The target is a short chain dehydrogenase from Kingella potus.

Target sequence: MLVIIGGSGMLFAASQTLTEHSQTQVLLCGRQQARYQAILTAFEHAEFFPFDFSQAKSYAALAEKLNQQTQPISLLAWIHSPYYPHLLKLLDEIKPLLKKAYLVKGTSSNPLPQALMNDFPLTVIQLGKHTSENRWLTHQEISQQVLEAVAGKQAV

Starting nanobody, numbered sequentially like the target: QVQLQESGGGLVQAGGSLRLSCAASGNTSRIFLTGWYRQAPGKEREFVAGILFDGSTDYADSVKGRFTISRDNAKNTVYLQMNSLKPEDTAVYYCAVRLSWGELYSLDLDYWGQGTQVTVSS

This is the structural model for those sequences.
Amino acid sequence: MLVIIGGSGMLFAASQTLTEHSQTQVLLCGRQQARYQAILTAFEHAEFFPFDFSQAKSYAALAEKLNQQTQPISLLAWIHSPYYPHLLKLLDEIKPLLKKAYLVKGTSSNPLPQALMNDFPLTVIQLGKHTSENRWLTHQEISQQVLEAVAGKQAV
Amino acid sequence: QVQLQESGGGLVQAGGSLRLSCAASGNTSRIFLTGWYRQAPGKEREFVAGILFDGSTDYADSVKGRFTISRDNAKNTVYLQMNSLKPEDTAVYYCAVRLSWGELYSLDLDYWGQGTQVTVSS
């Protein structure tokens, strides 16, 4: 199972591509199902899960849903950094099922808790400015960086 | 199901060139990545070059600047142009595809070709 948190905005193109190229169920987590409607309509293996990254109860509900699974879980998350402690608790609660986690991190994000870095199969996808034009990335460029990172492409 | 057929291997002298082809047939429309991998006698299989669904490419450090991966979508064929060949490049070369998203450097690919021998003599 692939779980995507924060995939309806800057990461929408990545969410769509990852869902298209998934052989297993994809759980699209967010506050508004309508933002994922194009993906949910196109792919029967896509499911919406109501989720607010600022609310501890959303992480608890997601953990309960995920612990009903018998197959490995991969996670892609875009979460505001003050809420990283909630993510840590989620990963602890699903740890036996967790195959891989990818955390997208912005340039002004808080540092990661050491437990997130050390205790889980976690890859940080560090967003940056456009290297040749010294500007912020577009949503398409951000999604492309995420897709390249999950493919294991090395940074230049 | 996807079937892969490699071709273009052979014997070549050091400094020479070869072009490998990987022709894909079957349900090819959902390929996430295609890669070339090689296995020398007594060694583990290793990544050589890969091309993603969006056309972006990556290479092992040992082949950067000498090898070029490319794709012809009309023919469902991926090519590996190998220039400035060295005896260390001697191996069986495999093409492989992954339908699900995943890492280029992983050997956990969904479909593999039979392989083609490349031998570089000094």

All structures and binding outcomes here are computed predictions, and none has been measured.

## Step 1: L104R

L104R changes the binder's CDR3, where Leu104 makes a backbone-to-backbone hydrogen bond with target Ala151. Its predicted effect on binding is detrimental, so the starting design remains the parent sequence, the best so far. The variant cannot be placed reliably; a long, charged side chain may suit this spot poorly.

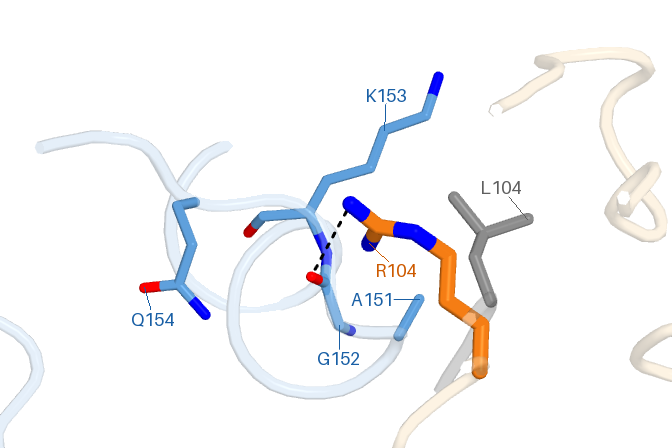
L104R, with the old side chain gray, the new one orange, and target Ala151, Gly152, Lys153 and Gln154 blue. Throughout, dashed lines are the polar contacts of just the one model drawn; the text follows the consensus of the predictions, so the two can differ.

## Step 2: D58K

D58K reverses the charge of CDR2's Asp58, which rests against target Lys153 and hydrogen-bonds to the Gln154 backbone. With this change, the target is expected to find the binder a looser partner, and Asp58 stays. No dependable pose emerges, but repulsion from target Lys153 could contribute.

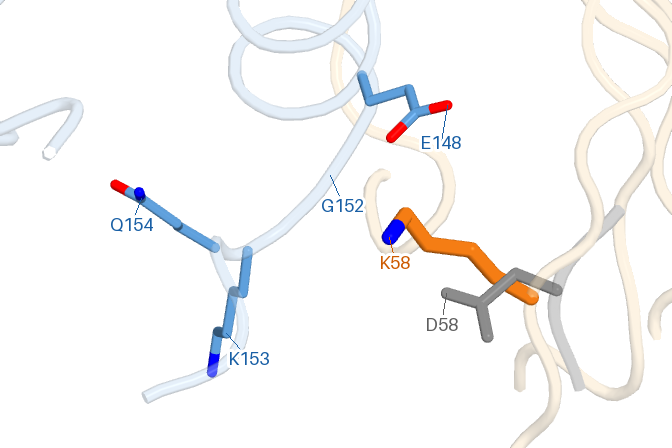
D58K beside target Glu148, Lys153 and Gln154.

## Step 3: S56F

S56F enlarges CDR2's Ser56, which only grazes target Glu148 and Lys153. Variant and parent sequence are predicted to bind about equally, so Ser56 stays. The ring lies against target Glu148, and binder Arg30 and Leu99 gain backbone hydrogen bonds to target His21. Binder Asp58 loses its contacts, however, perhaps cancelling the gains.

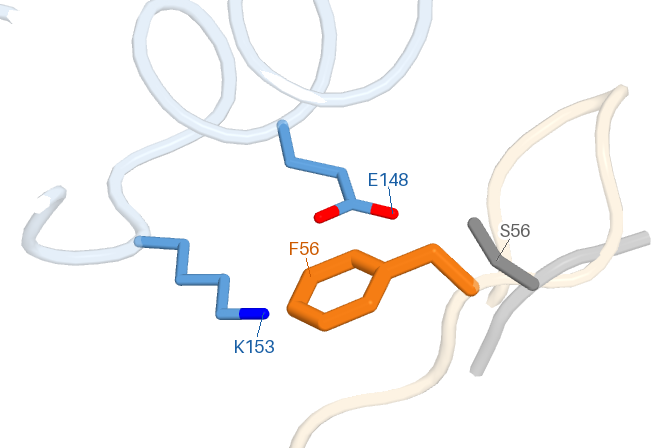
S56F with target Glu148 and Lys153.

## Step 4: D58W

D58W puts a bulky ring where binder Asp58 meets target Lys153 and Gln154. The modelled effect on binding is unfavorable, and the change is dropped. The pose is uncertain, but with lysine also losing, this position seems to prefer a small, acidic group.

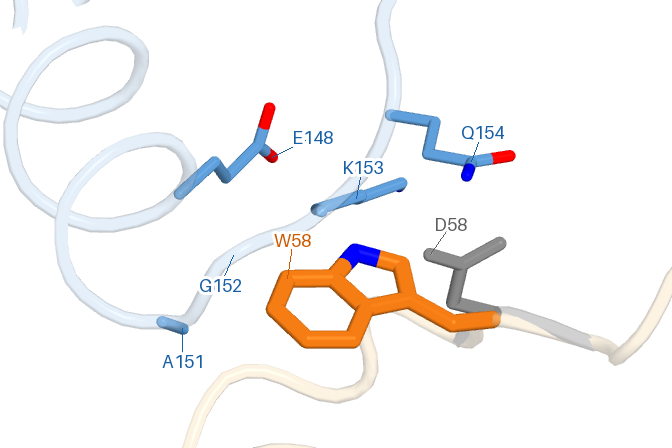
D58W overlaid on the parent pose, near target Lys153 and Gln154.

## Step 5: F53Y, D54N, L99R

In CDR2, F53Y alters a ring lying against target Thr17 and Leu147, and D54N neutralizes a charge near target Glu148. In CDR3, L99R replaces a leucine that brushes target His21 and Gln23. Together they make a tighter predicted partner, which becomes the parent sequence.

Tyr53 keeps the ring's contacts, Asn54 lightly touches target Gln144 and Glu148, and Arg99 makes a backbone hydrogen bond to target His21. Binder Arg30 now leans on target Glu20, and binder Ser56 hydrogen-bonds to target Lys153. Relief of charge repulsion is a plausible reason, though no single change can be credited.

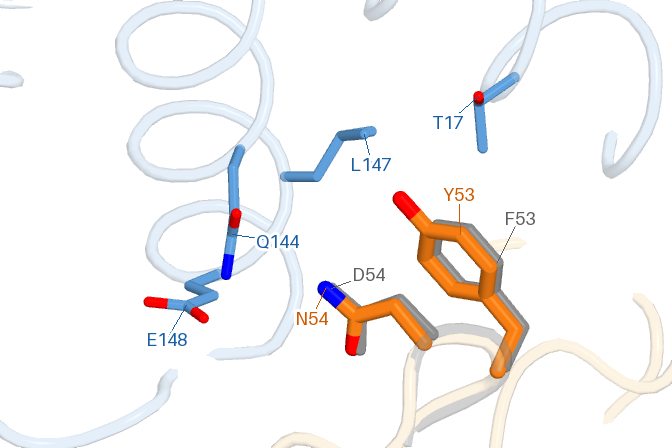
F53Y and D54N with target Thr17, Gln144, Leu147 and Glu148.

## Step 6: F32A

F32A removes the CDR1 ring that sits against target His21 and Ala151. Versus the parent sequence, the variant is predicted to bind far more weakly and is set aside. It has no reliable pose, suggesting that the ring supplies packing a methyl group cannot.

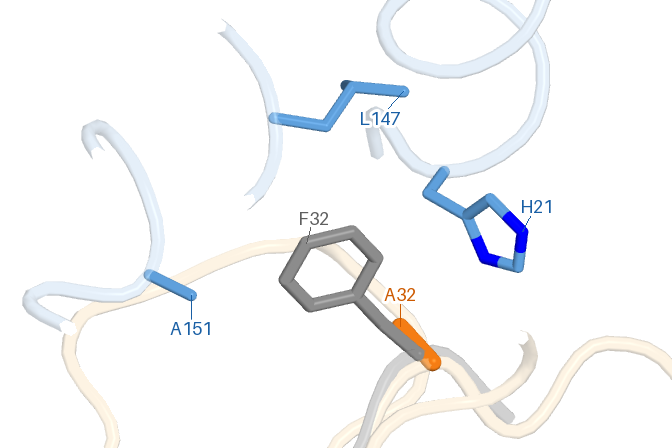
F32A overlaid on the parent pose, near target His21, Leu147 and Ala151.

## Step 7: Y53K, D58Q, L104Q

Y53K replaces the binder's ring on target Thr17 and Leu147, D58Q its acid at target Lys153 and Gln154, and L104Q its leucine at target Ala151. The computed effect on binding is severely detrimental, and none is kept. The new contacts are unknown, though lost hydrophobic packing may contribute.

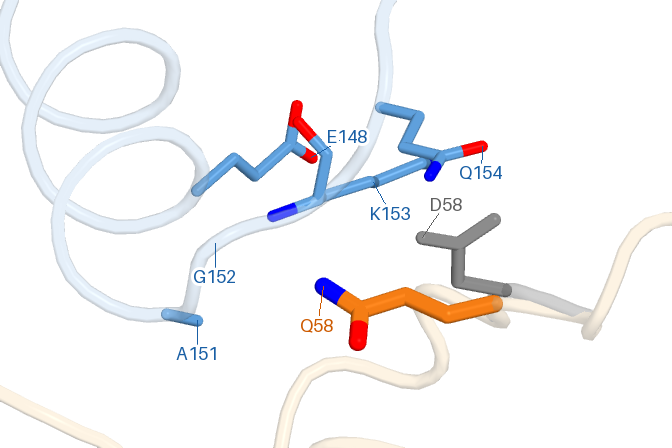
D58Q overlaid on the parent pose, near target Lys153 and Gln154.

## Step 8: N54F

N54F replaces binder Asn54, which scarcely reaches target Gln144 and Glu148. With it, the target is predicted to find the binder a tighter partner, and Phe54 joins the parent sequence.

The ring packs against target Gln144, Leu147 and Glu148, probably covering nonpolar parts of this helix that the smaller asparagine leaves exposed. Binder Arg30 gains a salt bridge to target Glu20, Tyr53 a hydrogen bond to target Thr17, and Ser56 packing with target Glu148, while Phe32 loses its packing with target Ala151.

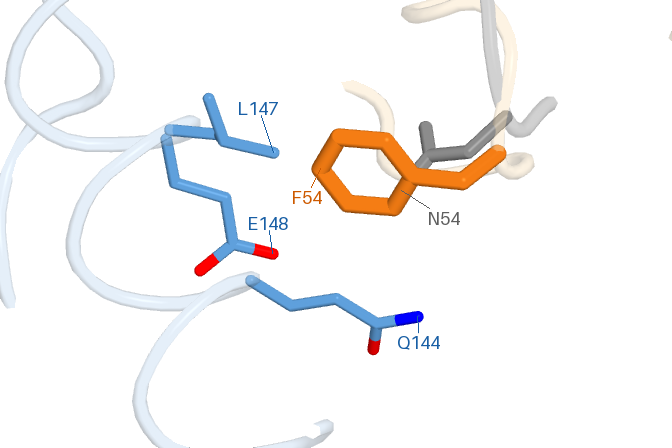
N54F with target Gln144, Leu147 and Glu148.

## Step 9: S56N, S100I, Y105D

S56N and S100I replace binder serines that hydrogen-bond to the target, the first to Glu148 and Lys153, the second to Gln23. Y105D replaces a tyrosine skimming target Gly152. Predicted binding is much weaker than for the parent sequence, which stands. No pose is trustworthy, but disrupted serine hydrogen bonds could be responsible.

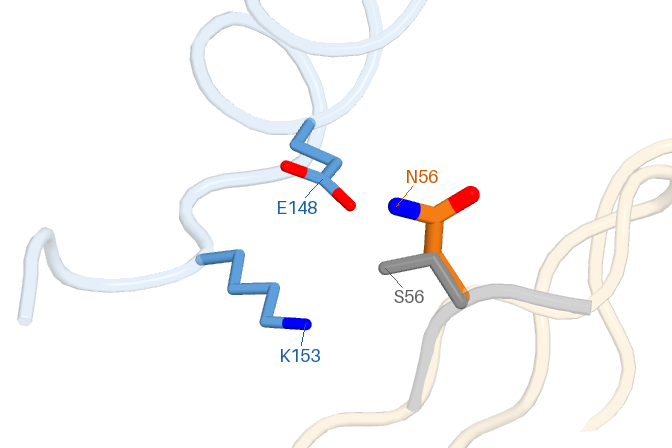
S56N overlaid on the parent pose, near target Glu148 and Lys153.

## Step 10: F32G, F54L, R99Q

F32G removes the binder's ring on target His21, F54L replaces its ring on target Gln144, Leu147 and Glu148, and R99Q alters a residue now only grazing His21. The predicted effect on binding is strongly detrimental, and all are discarded. The pose is unresolved; judging from F32A, losing Phe32 might alone suffice.

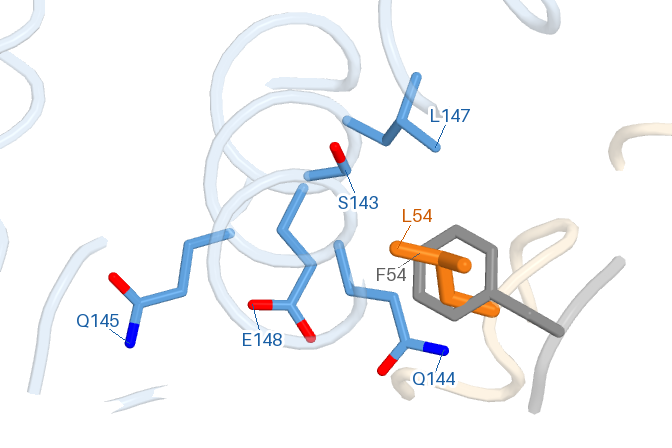
F54L overlaid on the parent pose, near target Gln144, Leu147 and Glu148.

## Step 11: F32Y

F32Y adds a hydroxyl to the binder's ring on target His21. The result is a looser predicted partner, so Phe32 stays. Tyrosine still meets His21, but binder Arg30 loses its packing and salt bridge with target Glu20, and binder Leu52 its packing with target Glu148. Accommodating the hydroxyl may shift the neighboring loops.

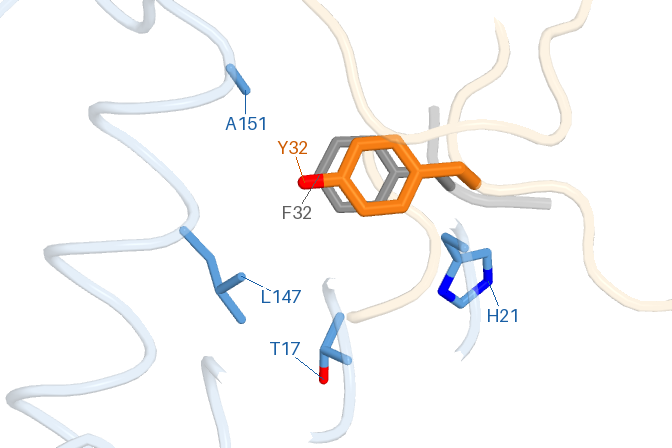
F32Y with target Thr17, His21, Leu147 and Ala151.

## Step 12: G102D

G102D adds a side chain to CDR3's Gly102, which just reaches target Val150 and Ala151. The variant is computed to bind far more weakly than the parent sequence and is dropped. Aspartate touches the same residues lightly, while binder Ser100 loses its hydrogen bond to target Gln23. The loop may need glycine's flexibility, or tolerate charge poorly beside nonpolar residues.

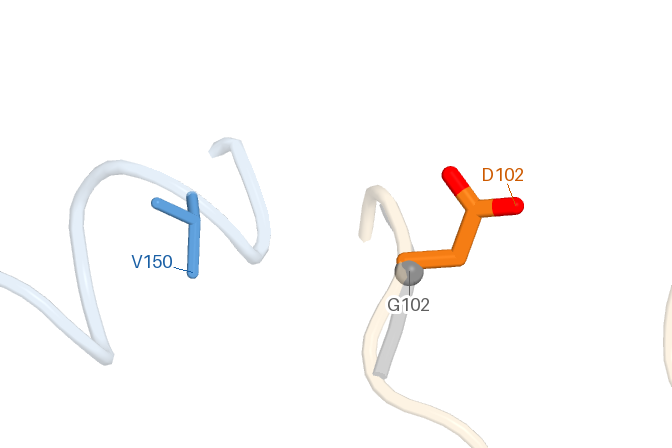
G102D beside target Val150.

## Step 13: F32S, Y53F, E103M

F32S removes the binder's ring on target His21, Y53F its hydroxyl at target Thr17, and E103M its glutamate against target Ala151. The modelled effect on binding is very unfavorable, and none is retained. The complex cannot be modelled with confidence, but the result fits the earlier losses of Phe32.

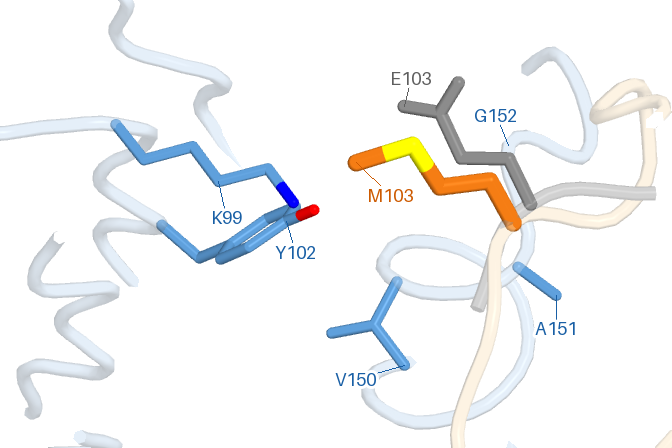
E103M overlaid on the parent pose, near target Lys99, Tyr102 and Ala151.

## Step 14: L104F

L104F replaces binder Leu104, which now packs against target Ala151 besides sharing a backbone hydrogen bond. The target is expected to find this variant a tighter partner, and it becomes the parent sequence. Phenylalanine makes the same contacts, so these do not explain the gain; its broad nonpolar face may simply fit better.

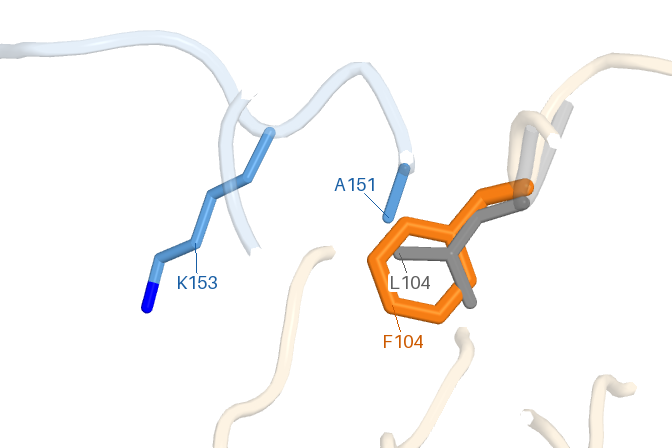
L104F with target Ala151 and Lys153.

## Step 15: D58Y, S100H, G102T

D58Y and S100H enlarge binder residues resting on target Lys153 and Gln23, respectively, and G102T enlarges the glycine near target Val150 and Ala151. Predicted binding falls far below that of the parent sequence, which is kept. No clear pose results, though earlier losses at positions 58 and 102 make both suspects.

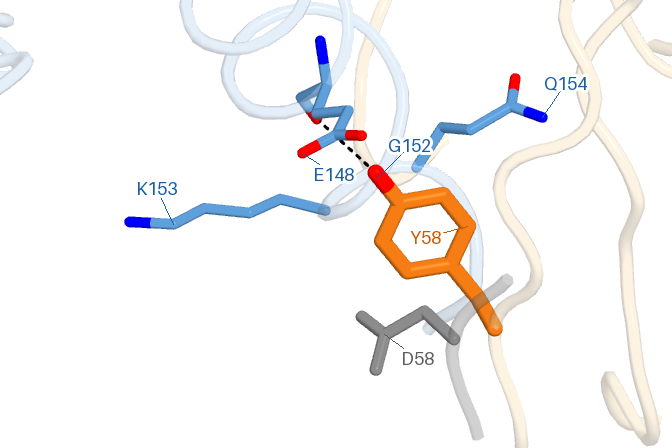
D58Y with target Glu148, Lys153 and Gln154.

## Step 16: R30S, R98K, R99T

R30S, R98K and R99T replace binder arginines. Arg30 forms a salt bridge with target Glu20, Arg30 and Arg99 make backbone hydrogen bonds to target His21, and Arg98 has no lasting contact. The predicted effect on binding is about neutral, and the arginines stay.

The salt bridge disappears, but both backbone bonds survive and binder Phe32 gains packing with target Thr17. The backbone may matter more here than the side chains.

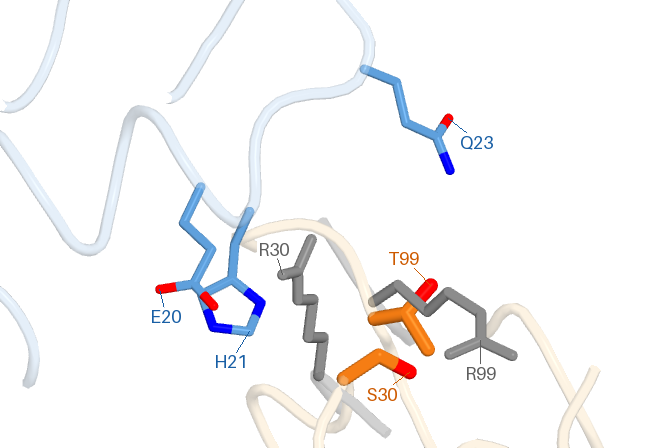
R30S and R99T with target Glu20, His21 and Gln23.

## Step 17: I31D

I31D puts a charge at CDR1's Ile31, which only brushes target His21. It makes a looser predicted partner and is not kept. Aspartate retains the faint contact, but binder Arg99 loses its backbone hydrogen bond to His21, suggesting that isoleucine helps position the loops.

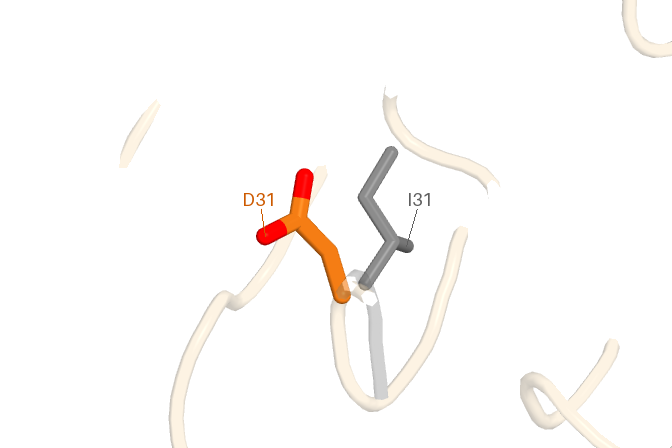
I31D, with no target residue near enough to draw.

## What the predictions favor

The best design carries F53Y, D54F (by way of asparagine), L99R and L104F. It has a confidently modelled interface and is predicted to bind far better than the start.

Final sequence: QVQLQESGGGLVQAGGSLRLSCAASGNTSRIFLTGWYRQAPGKEREFVAGILYFGSTDYADSVKGRFTISRDNAKNTVYLQMNSLKPEDTAVYYCAVRRSWGEFYSLDLDYWGQGTQVTVSS

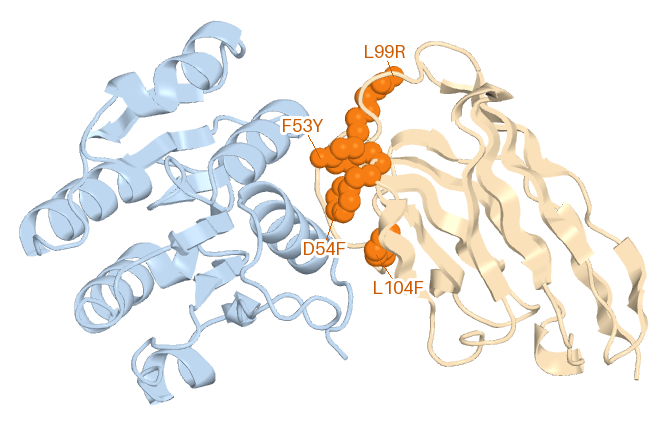
The final complex, with the target pale blue, the binder pale orange and changed side chains as orange spheres.

The predictions favor aromatic binder residues against the target's helices: Phe32 on His21, Tyr53 on Thr17 and Leu147, Phe54 on Gln144, Leu147 and Glu148, and Phe104 on Ala151. Binder Trp101, never varied, packs among target Leu2, Leu18, His21, Ser22, Ser74 and Val150.

Around these, they favor keeping the binder's acidic Asp58 beside target Lys153, glycine at 102, nonpolar Ile31, and the backbone hydrogen bonds to target His21. Binder positions 30, 56, 98 and 99 tolerate some substitution. The predictions argue against shrinking or hydroxylating Phe32, lysine or tryptophan at 58, aspartate at 31 or 102, arginine at 104, and probably an acid at 54, facing target Glu148.